# Mutating a minibinder against an Activator of Hsp90 ATPase 1 family protein

The target is an Activator of Hsp90 ATPase 1 family protein from Hyphomicrobiales.

Target sequence: MLDARQTRSLTTEKDLEHPIEAVWRAMTDSEWLAVWFFPNDVEPVVGHKFTIWSRPIERWDGEFKCQVLAVEPGRMLRFRWSGGDDELKGFGRYIDTTVTWTISQLPNGGTHFVFVQEGIDAAATADAVYDVMLKGSQSVLNSLAKRLPDLIEHGA

Starting binder sequence: MLDEEKEEIVEMLKEVVKENGVDVEDESEVYAEMWEEVADEDNPLNFLEAEEIFLEVIERLKQ

The two are predicted to dock like this:
């Protein structure tokens, strides 16, 4: 039994109007991903280590150290998202989480996107901080939905 | 995003946080308030853009 003691997870879902192929590219092409998520150098290859570039601050260089854990082309990308400074409590605080993005085709030809982030330290993460993480995940899925038409037509 | 558009968002958020009485030392509450306000259907932000704006707002509120 693991009752999620010491960890929490978040789940955010959104229906997108675009087909699986476009959404998959938006998740795995680092230039497309940067438009709606973060600057990064992801590649959809199991074991690939990559960086997510956040804003540097005095105590932290702004670099999340990530690694691709699983890839199911056109269906799922899972990666470790780790970094931050263990003395910070707000922006730049230490995290070591696992993100799973899962996509599936809707009957109307669009795509259902599920964003799960697990391993959020429950003792170190006040409810208000958890709410911030949840709202941020919702906001970037909204950004993906709004940016996809231009990405498809013009590229990143 | 244009520097002038960024400045307008920073000033708007600063004023909203002040008007809503959010304690600037409670950064999670400030961040939650700011996410609520920037849910803008016309100009969606990526995480980096949002972080830059939010950190600037917090810095100005603490001055």
């Amino acid at each position: 039994m693991l009752d999620a003691r010491q960890t929490r997870s978040l789940t955010t879902e959104k229906d997108l109007e675009h087909p699986i192929e476009a959404v998959w590219r938006a998740m795995t092409d680092s230039e497309w991903l940067a438009v709606w998520f973060f600057p990064n150098d992801v590649e959809p290859v199991v074991g690939h280590k990559f960086t997510i570039w956040s804003r540097p601050i005095e105590r932290w260089d702004g670099e999340f150290k990530c690694q691709v854990l699983a890839v199911e082309p056109g269906r799922m990308l899972r990666f470790r998202w780790s970094g931050g400074d263990d003395e910070l409590k707000g922006f730049g605080r230490y995290i070591d989480t696992t993100v799973t993005w899962t996509i599936s085709q809707l009957p109307n030809g669009g795509t259902h996107f599920v964003f799960v982030q697990e391993g959020i330290d429950a003792a170190a993460t006040a409810d208000a901080v958890y709410d911030v993480m949840l709202k941020g995940s919702q906001s970037v899925l909204n950004s993906l939905a709004k940016r996809l038409p231009d990405l498809i037509e013009h590229g990143a | 995003m244009l520097d002038e558009e960024k400045e307008e968002i920073v000033e708007m958020l600063k004023e909203v946080v002040k008007e809503n009485g959010v304690d600037v030392e409670d950064e999670s509450e400030v961040y939650a308030e700011m996410w609520e306000e920037v849910a803008d259907e016309d100009n969606p932000l990526n995480f980096l853009e949002a972080e830059e704006i939010f950190l600037e707002v917090i810095e100005r509120l603490k001055q």

Every complex described here is a computed model, and effects on binding are inferred from those models rather than measured.

## Trial 1: E51L and L55Y

In the binder's third helix, E51 lies against target F38 and F91 and hydrogen-bonds to target S54, while L55 touches target R55 and F91. Mutating both is predicted to impair binding severely, and the complex can no longer be modelled reliably. Leucine cannot make the glutamate's hydrogen bond, and tyrosine may crowd its site. The starting binder remains the working design.

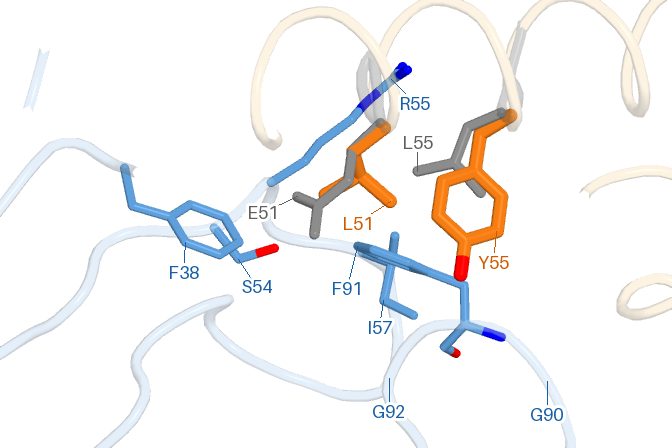
E51L and L55Y overlaid on the earlier pose near target F38, S54, R55 and F91, with old side chains gray, new ones orange and target residues blue. Only one of the repeated predictions is pictured each time, with dashes for its possible hydrogen bonds; only those that persist from model to model count as bonds in the text.

## Trial 2: F47P and L48Y

At the start of helix 3, F47 contacts target F37, F38, W81, G136 and V140 and shares a backbone hydrogen bond with F37. L48 meets target P39, S54 and R55. The pair is predicted to strengthen binding and enters the working design.

P47 keeps only target F37, F38 and V140, but Y48 extends its reach to F38 and W53, and its backbone bonds to target R55. Binder L55 also gains target I57. Proline often suits a helix's first turn, and the tyrosine covers more aromatic surface, so either may contribute.

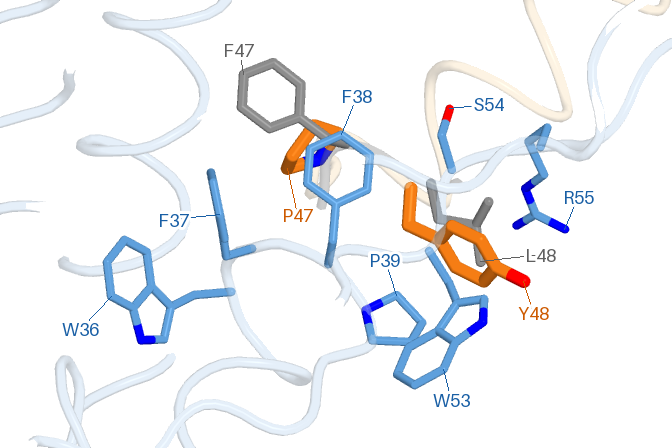
F47P and L48Y beside target F37, F38, P39, W53, S54 and R55.

## Trial 3: L13F and P47F

L13, in helix 1, has no lasting contact with the target, while P47 sits against target F37, F38 and V140. The result is a predicted loss, so neither mutation is kept. F13 stays off the interface, and F47 recovers its former contacts. Contacts therefore do not explain the loss; proline may shape the helix better, or F13 may disturb the fold.

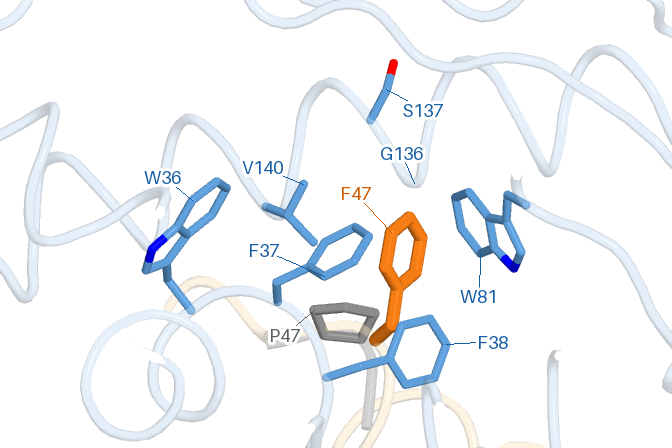
P47F among target F37, F38, W81, G136 and V140.

## Trial 4: E27R and E51K

E27, in helix 2, grazes target G90 and F91, and E51 contacts target F38, S54 and F91. Reversing both charges is predicted to weaken binding greatly, and the pair is discarded. R27 forms a salt bridge with target E58. K51 still bonds to target S54 but trades F38 for R55, where like charges may repel. Binder L55 also loses target I57 and F91.

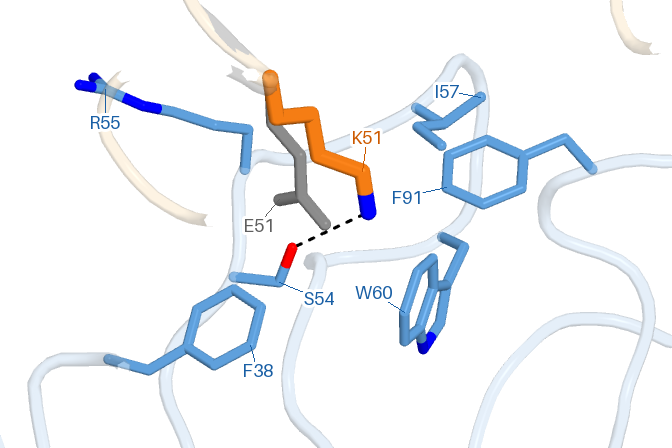
E51K near target F38, S54, R55 and F91.

## Trial 5: E27Q and S28R

Beside the lightly engaged E27, binder S28 rests on target A128 and V129. These mutations are predicted to impair binding and are dropped. Q27 only brushes target G90, and R28 retains V129 but loses A128. A small side chain may fit this target helix more closely than a long, charged one.

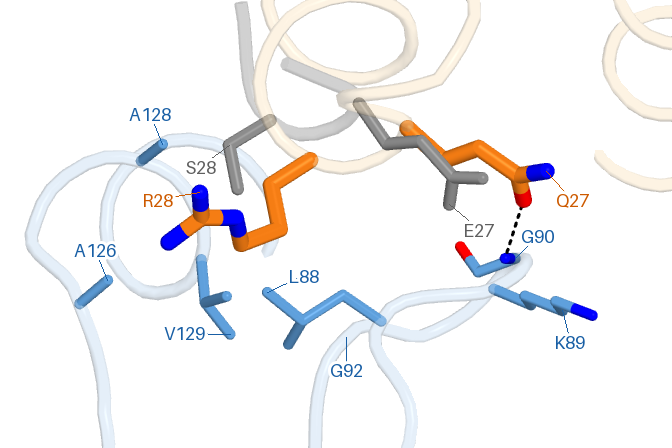
S28R and E27Q near target G90, A128 and V129.

## Trial 6: N43W and Y48Q

N43, in the loop before helix 3, just reaches target K146. Y48 spans target F38, P39 and W53 through R55. A large predicted loss follows, leaving the working design unchanged. W43 finds no stable partner, and Q48 keeps only target P39; the binder loop also loosens its hold on target S143 and K146. Removal of the broad aromatic ring is the likeliest cause.

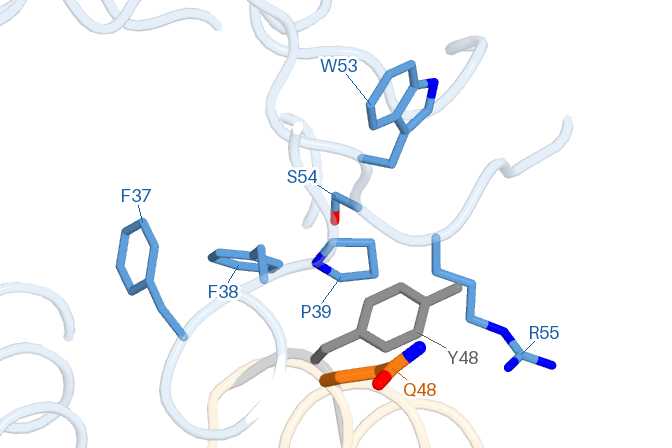
Y48Q beside target F38, P39, W53, S54 and R55.

## Trial 7: E27R and E52M

E27 skims target G90 and F91, whereas E52, in helix 3, lies along target R55 and forms a salt bridge with it. The variant is predicted to weaken binding and is set aside. R27 has only glancing contact with target I57 and E58. M52 still touches target R55, but the lost charge pairing may be costly. Since E27R also appears in trial 4, the steeper decline there points toward E51K.

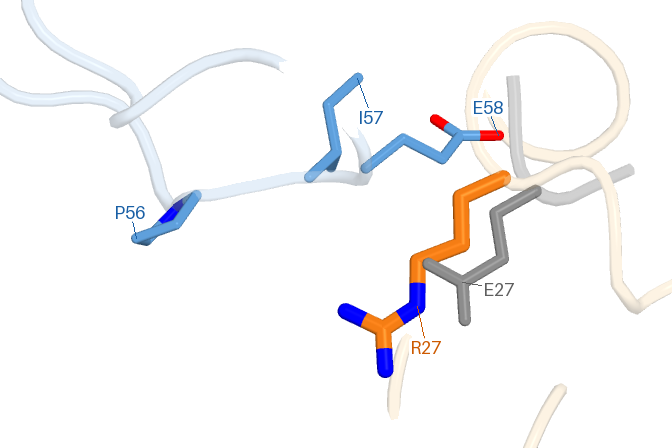
E27R near target P56, I57 and E58, with the old binder overlaid on the new pose.

## Trial 8: N46Q and Y48D

Loop residue N46 touches target W36 and hydrogen-bonds to the backbone of target V35, while Y48 covers the patch around target F38 and P39. Together the mutations are predicted to impair binding sharply, and both are rejected. Q46 keeps the V35 bond and reaches target S143 and R147, but binder E49 loses its salt bridge to R147. D48 scarcely meets target R55. As in trial 6, a polar replacement seems unable to cover the tyrosine's surface.

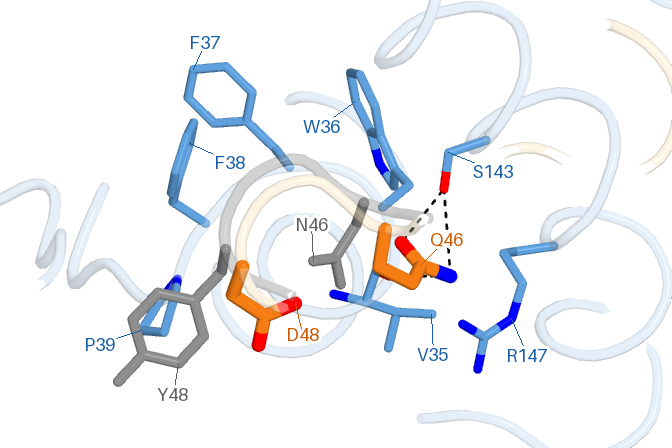
N46Q and Y48D near target V35, W36, F38, P39, S143 and R147.

## Trial 9: P44S and L55Y

P44, in the binder loop, lies against target N142, S143 and K146, and L55 contacts target R55, I57 and F91. This combination gives a predicted loss and is not retained. S44 keeps target K146 and bonds to R147 through its backbone. Y55 misses target F91, and binder Y48 parts from target R55. A more flexible loop or an oversized ring could be responsible.

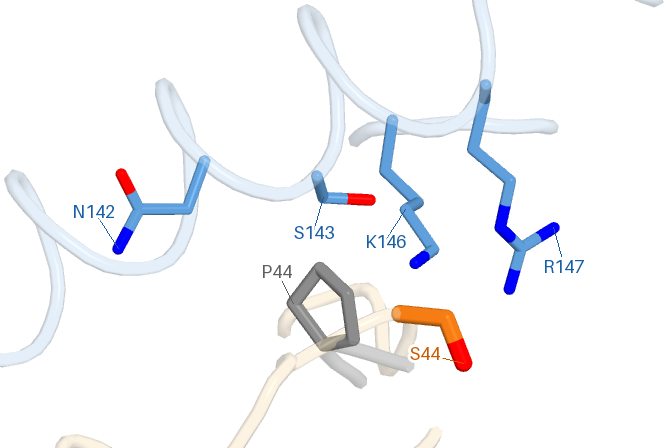
P44S beside target N142, S143, K146 and R147.

## Trial 10: E27W and E52V

E27 has little hold on target G90 and F91, while E52 pairs with target R55. Replacing both with hydrophobic residues is predicted to weaken binding, so the working design stands. W27 settles against target G90 and V129. V52 touches target R55 without a salt bridge, and binder Y48 loses that arginine. The added packing apparently cannot offset the weakened interactions around it.

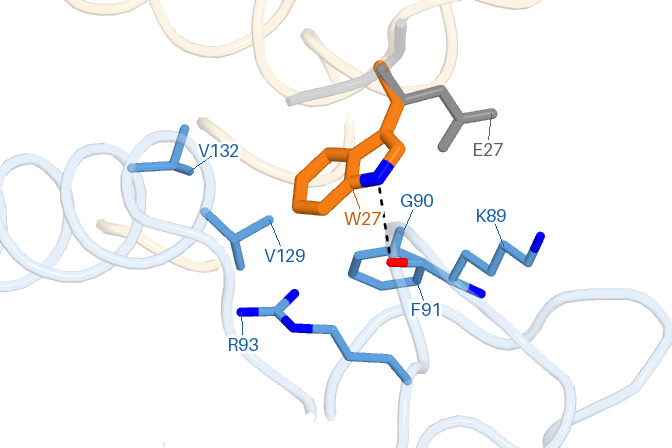
E27W near target G90, F91 and V129.

## Trial 11: N43L and N46S

In the loop, N43 brushes target K146, and N46 contacts target W36 and the V35 backbone. The two mutations are predicted to improve binding and join the working design.

L43 has no persistent target contact, and S46 retains only target W36. Nearby, however, binder D42 gains a salt bridge with target K146, and binder Y48 gains a backbone-to-backbone hydrogen bond with target F37. Although the loop gives up contacts with target S139, N142 and S143, it may now position these neighbors better.

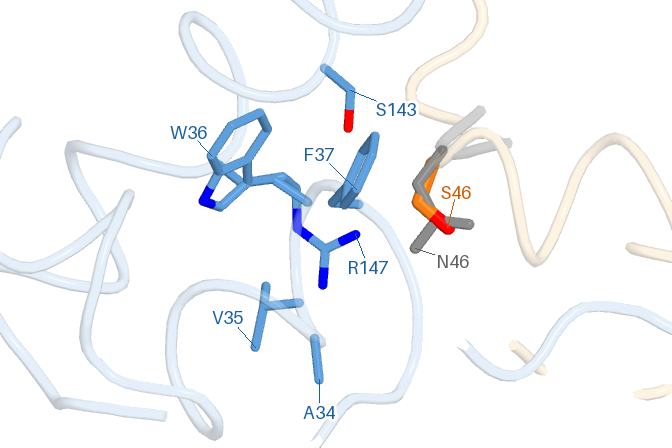
N46S near target V35, W36 and F37.

## Trial 12: P44A and L55E

P44 now touches only target K146, and L55 still meets target R55, I57 and F91. The outcome is a predicted loss, and neither mutation is carried forward. A44 adds contact with target R147. E55 forms a salt bridge with target R55 but abandons I57 and F91, suggesting that charge pairing is a poor exchange for hydrophobic contact here. Losing the proline may also matter.

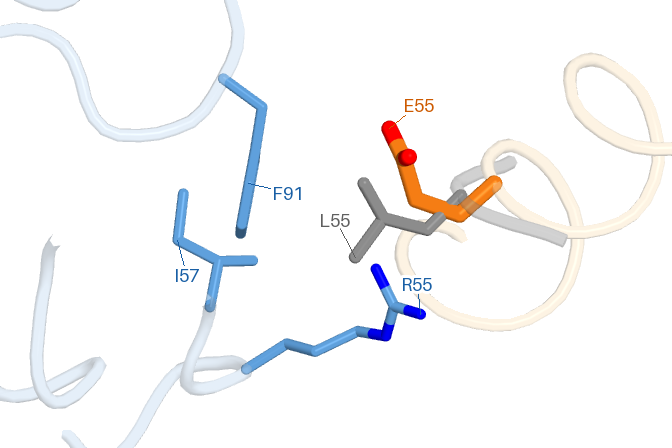
L55E beside target R55, I57 and F91.

## Trial 13: E49N and L55E

E49, in helix 3, forms a salt bridge with target R147, while L55 lies against target R55, I57 and F91. This variant is predicted to impair binding and is discarded. N49 hardly reaches R147, and E55 again contacts only target R55. The binder shifts, with helix 2 gaining target I57, G90 and F91 but losing contacts at A128, V132 and K135. The original residues may help hold it in register.

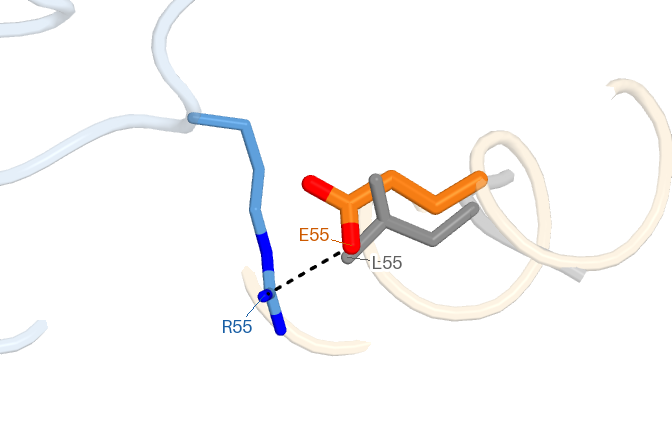
L55E beside target R55, with the old binder overlaid on the new pose.

## Trial 14: S46Y and E51R

S46 rests against target W36, and E51 bonds to target S54 beside F38 and F91. The predicted loss is severe, and the working design is retained. No dependable binding arrangement emerges, so new contacts cannot be assigned. Tyrosine may crowd the loop, while arginine, like lysine in trial 4, could bring positive charge near target R55.

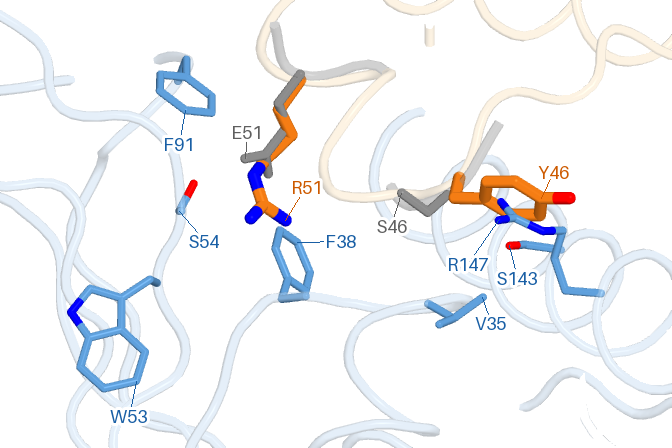
E51R and S46Y overlaid on the earlier pose near target V35, F38, S54 and F91.

## Trial 15: L43I and E52R

L43 has no consistent target partner, whereas E52 is salt-bridged to target R55. The pair is predicted to weaken binding drastically and is rejected. I43 likewise stays clear of the target. R52 makes only slight contact with target S54 and R55, and binder Y48 loses both. Repulsion between the arginines is the likely cause, consistent with the milder predicted losses of variants neutral at position 52.

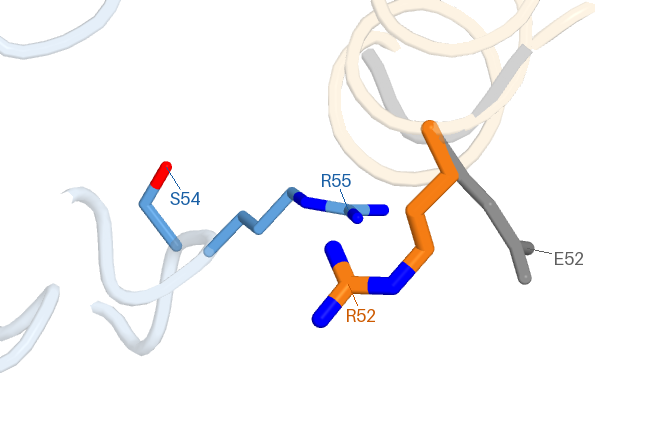
E52R beside target S54 and R55.

## Trial 16: S28W and L45F

S28 contacts target A128, and loop residue L45 grazes target S139 and S143. Enlarging both is predicted to impair binding, so they stay as they were. W28 spreads across target K89, G90, R93, V129 and V132 and bonds to the K89 backbone, while F45 remains marginal. These richer contacts do not account for the loss, though tryptophan, like arginine in trial 5, gives up target A128.

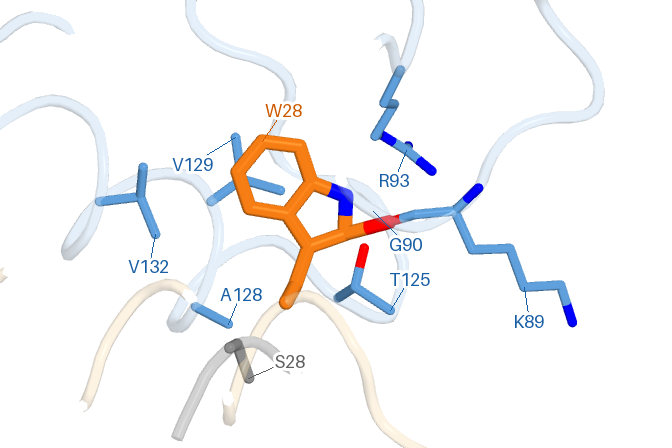
S28W among target K89, G90, R93, A128, V129 and V132.

## Trial 17: Y31F and E36N

In helix 2, Y31 touches target V132. E36, salt-bridged to target K135 in the starting design, now has no stable contact. The mutations bring a predicted gain and are adopted into the working design. F31 contacts target F91 as well as V132, and N36 lies against target K135 and hydrogen-bonds to it. Removing the hydroxyl may suit the hydrophobic site, and the shorter amide may meet the lysine more consistently; their contributions cannot be separated.

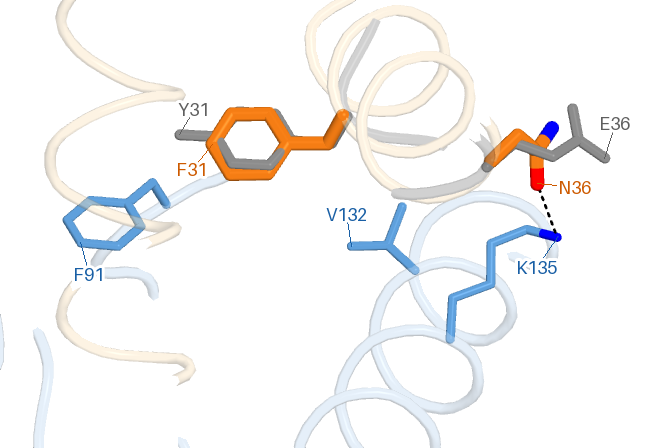
Y31F and E36N beside target F91, V132 and K135.

## Trial 18: P44A and E51L

P44 contacts target K146, and E51 engages target F38, S54 and F91. This pair is predicted to weaken binding and is not kept. A44 retains K146 and adds a bond from its backbone to target R147. L51 preserves both aromatic contacts but loses the hydrogen bond to target S54. That bond may matter, although every variant lacking P44 also shows a predicted loss.

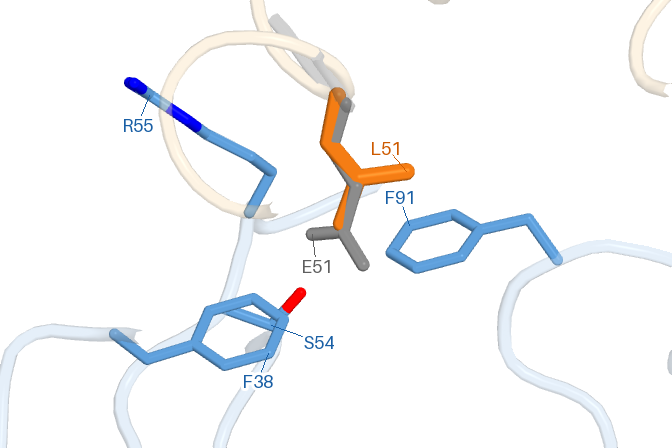
E51L near target F38, S54, R55 and F91.

## The resulting design

The best design is the one from trial 17, carrying Y31F, E36N, N43L, N46S, F47P and L48Y. Its interface is modelled with confidence, and it is predicted to bind far more strongly than the starting binder.

Final binder sequence: MLDEEKEEIVEMLKEVVKENGVDVEDESEVFAEMWNEVADEDLPLSPYEAEEIFLEVIERLKQ

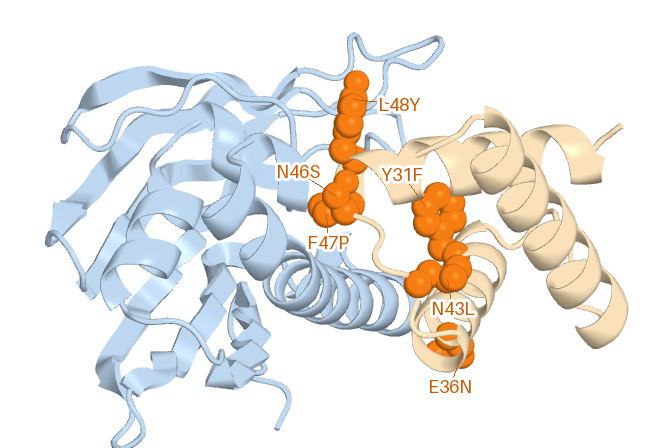
The whole final complex, with the target pale blue, the binder pale orange and side chains that differ from the start as orange spheres.

## What this target wants from a binder

The predictions favor an interface centered on helix 3. Binder P47 meets target F37, F38 and V140, aromatic Y48 covers F38, P39, S54 and R55, and a leucine at 55 reaches F91. Acidic residues complete this face: binder E49 pairs with target R147, E52 pairs with R55, and E51 hydrogen-bonds to S54.

In helix 2, the models favor a small residue at 28 against target A128, phenylalanine at 31 against F91 and V132, and asparagine at 36 beside K135. Binder W35, never varied, lies along target K135, G136 and S139. The preferred loop combines L43 and S46 with P44, leaving binder D42 paired with target K146.

The predictions argue most strongly against positive charge at binder positions 51 and 52 and against replacing Y48 with a smaller polar residue. They also disfavor bulk at 28, losing the proline at 44, and tyrosine or glutamate at 55. Because all mutations were tested in pairs, these single-position preferences remain inferences.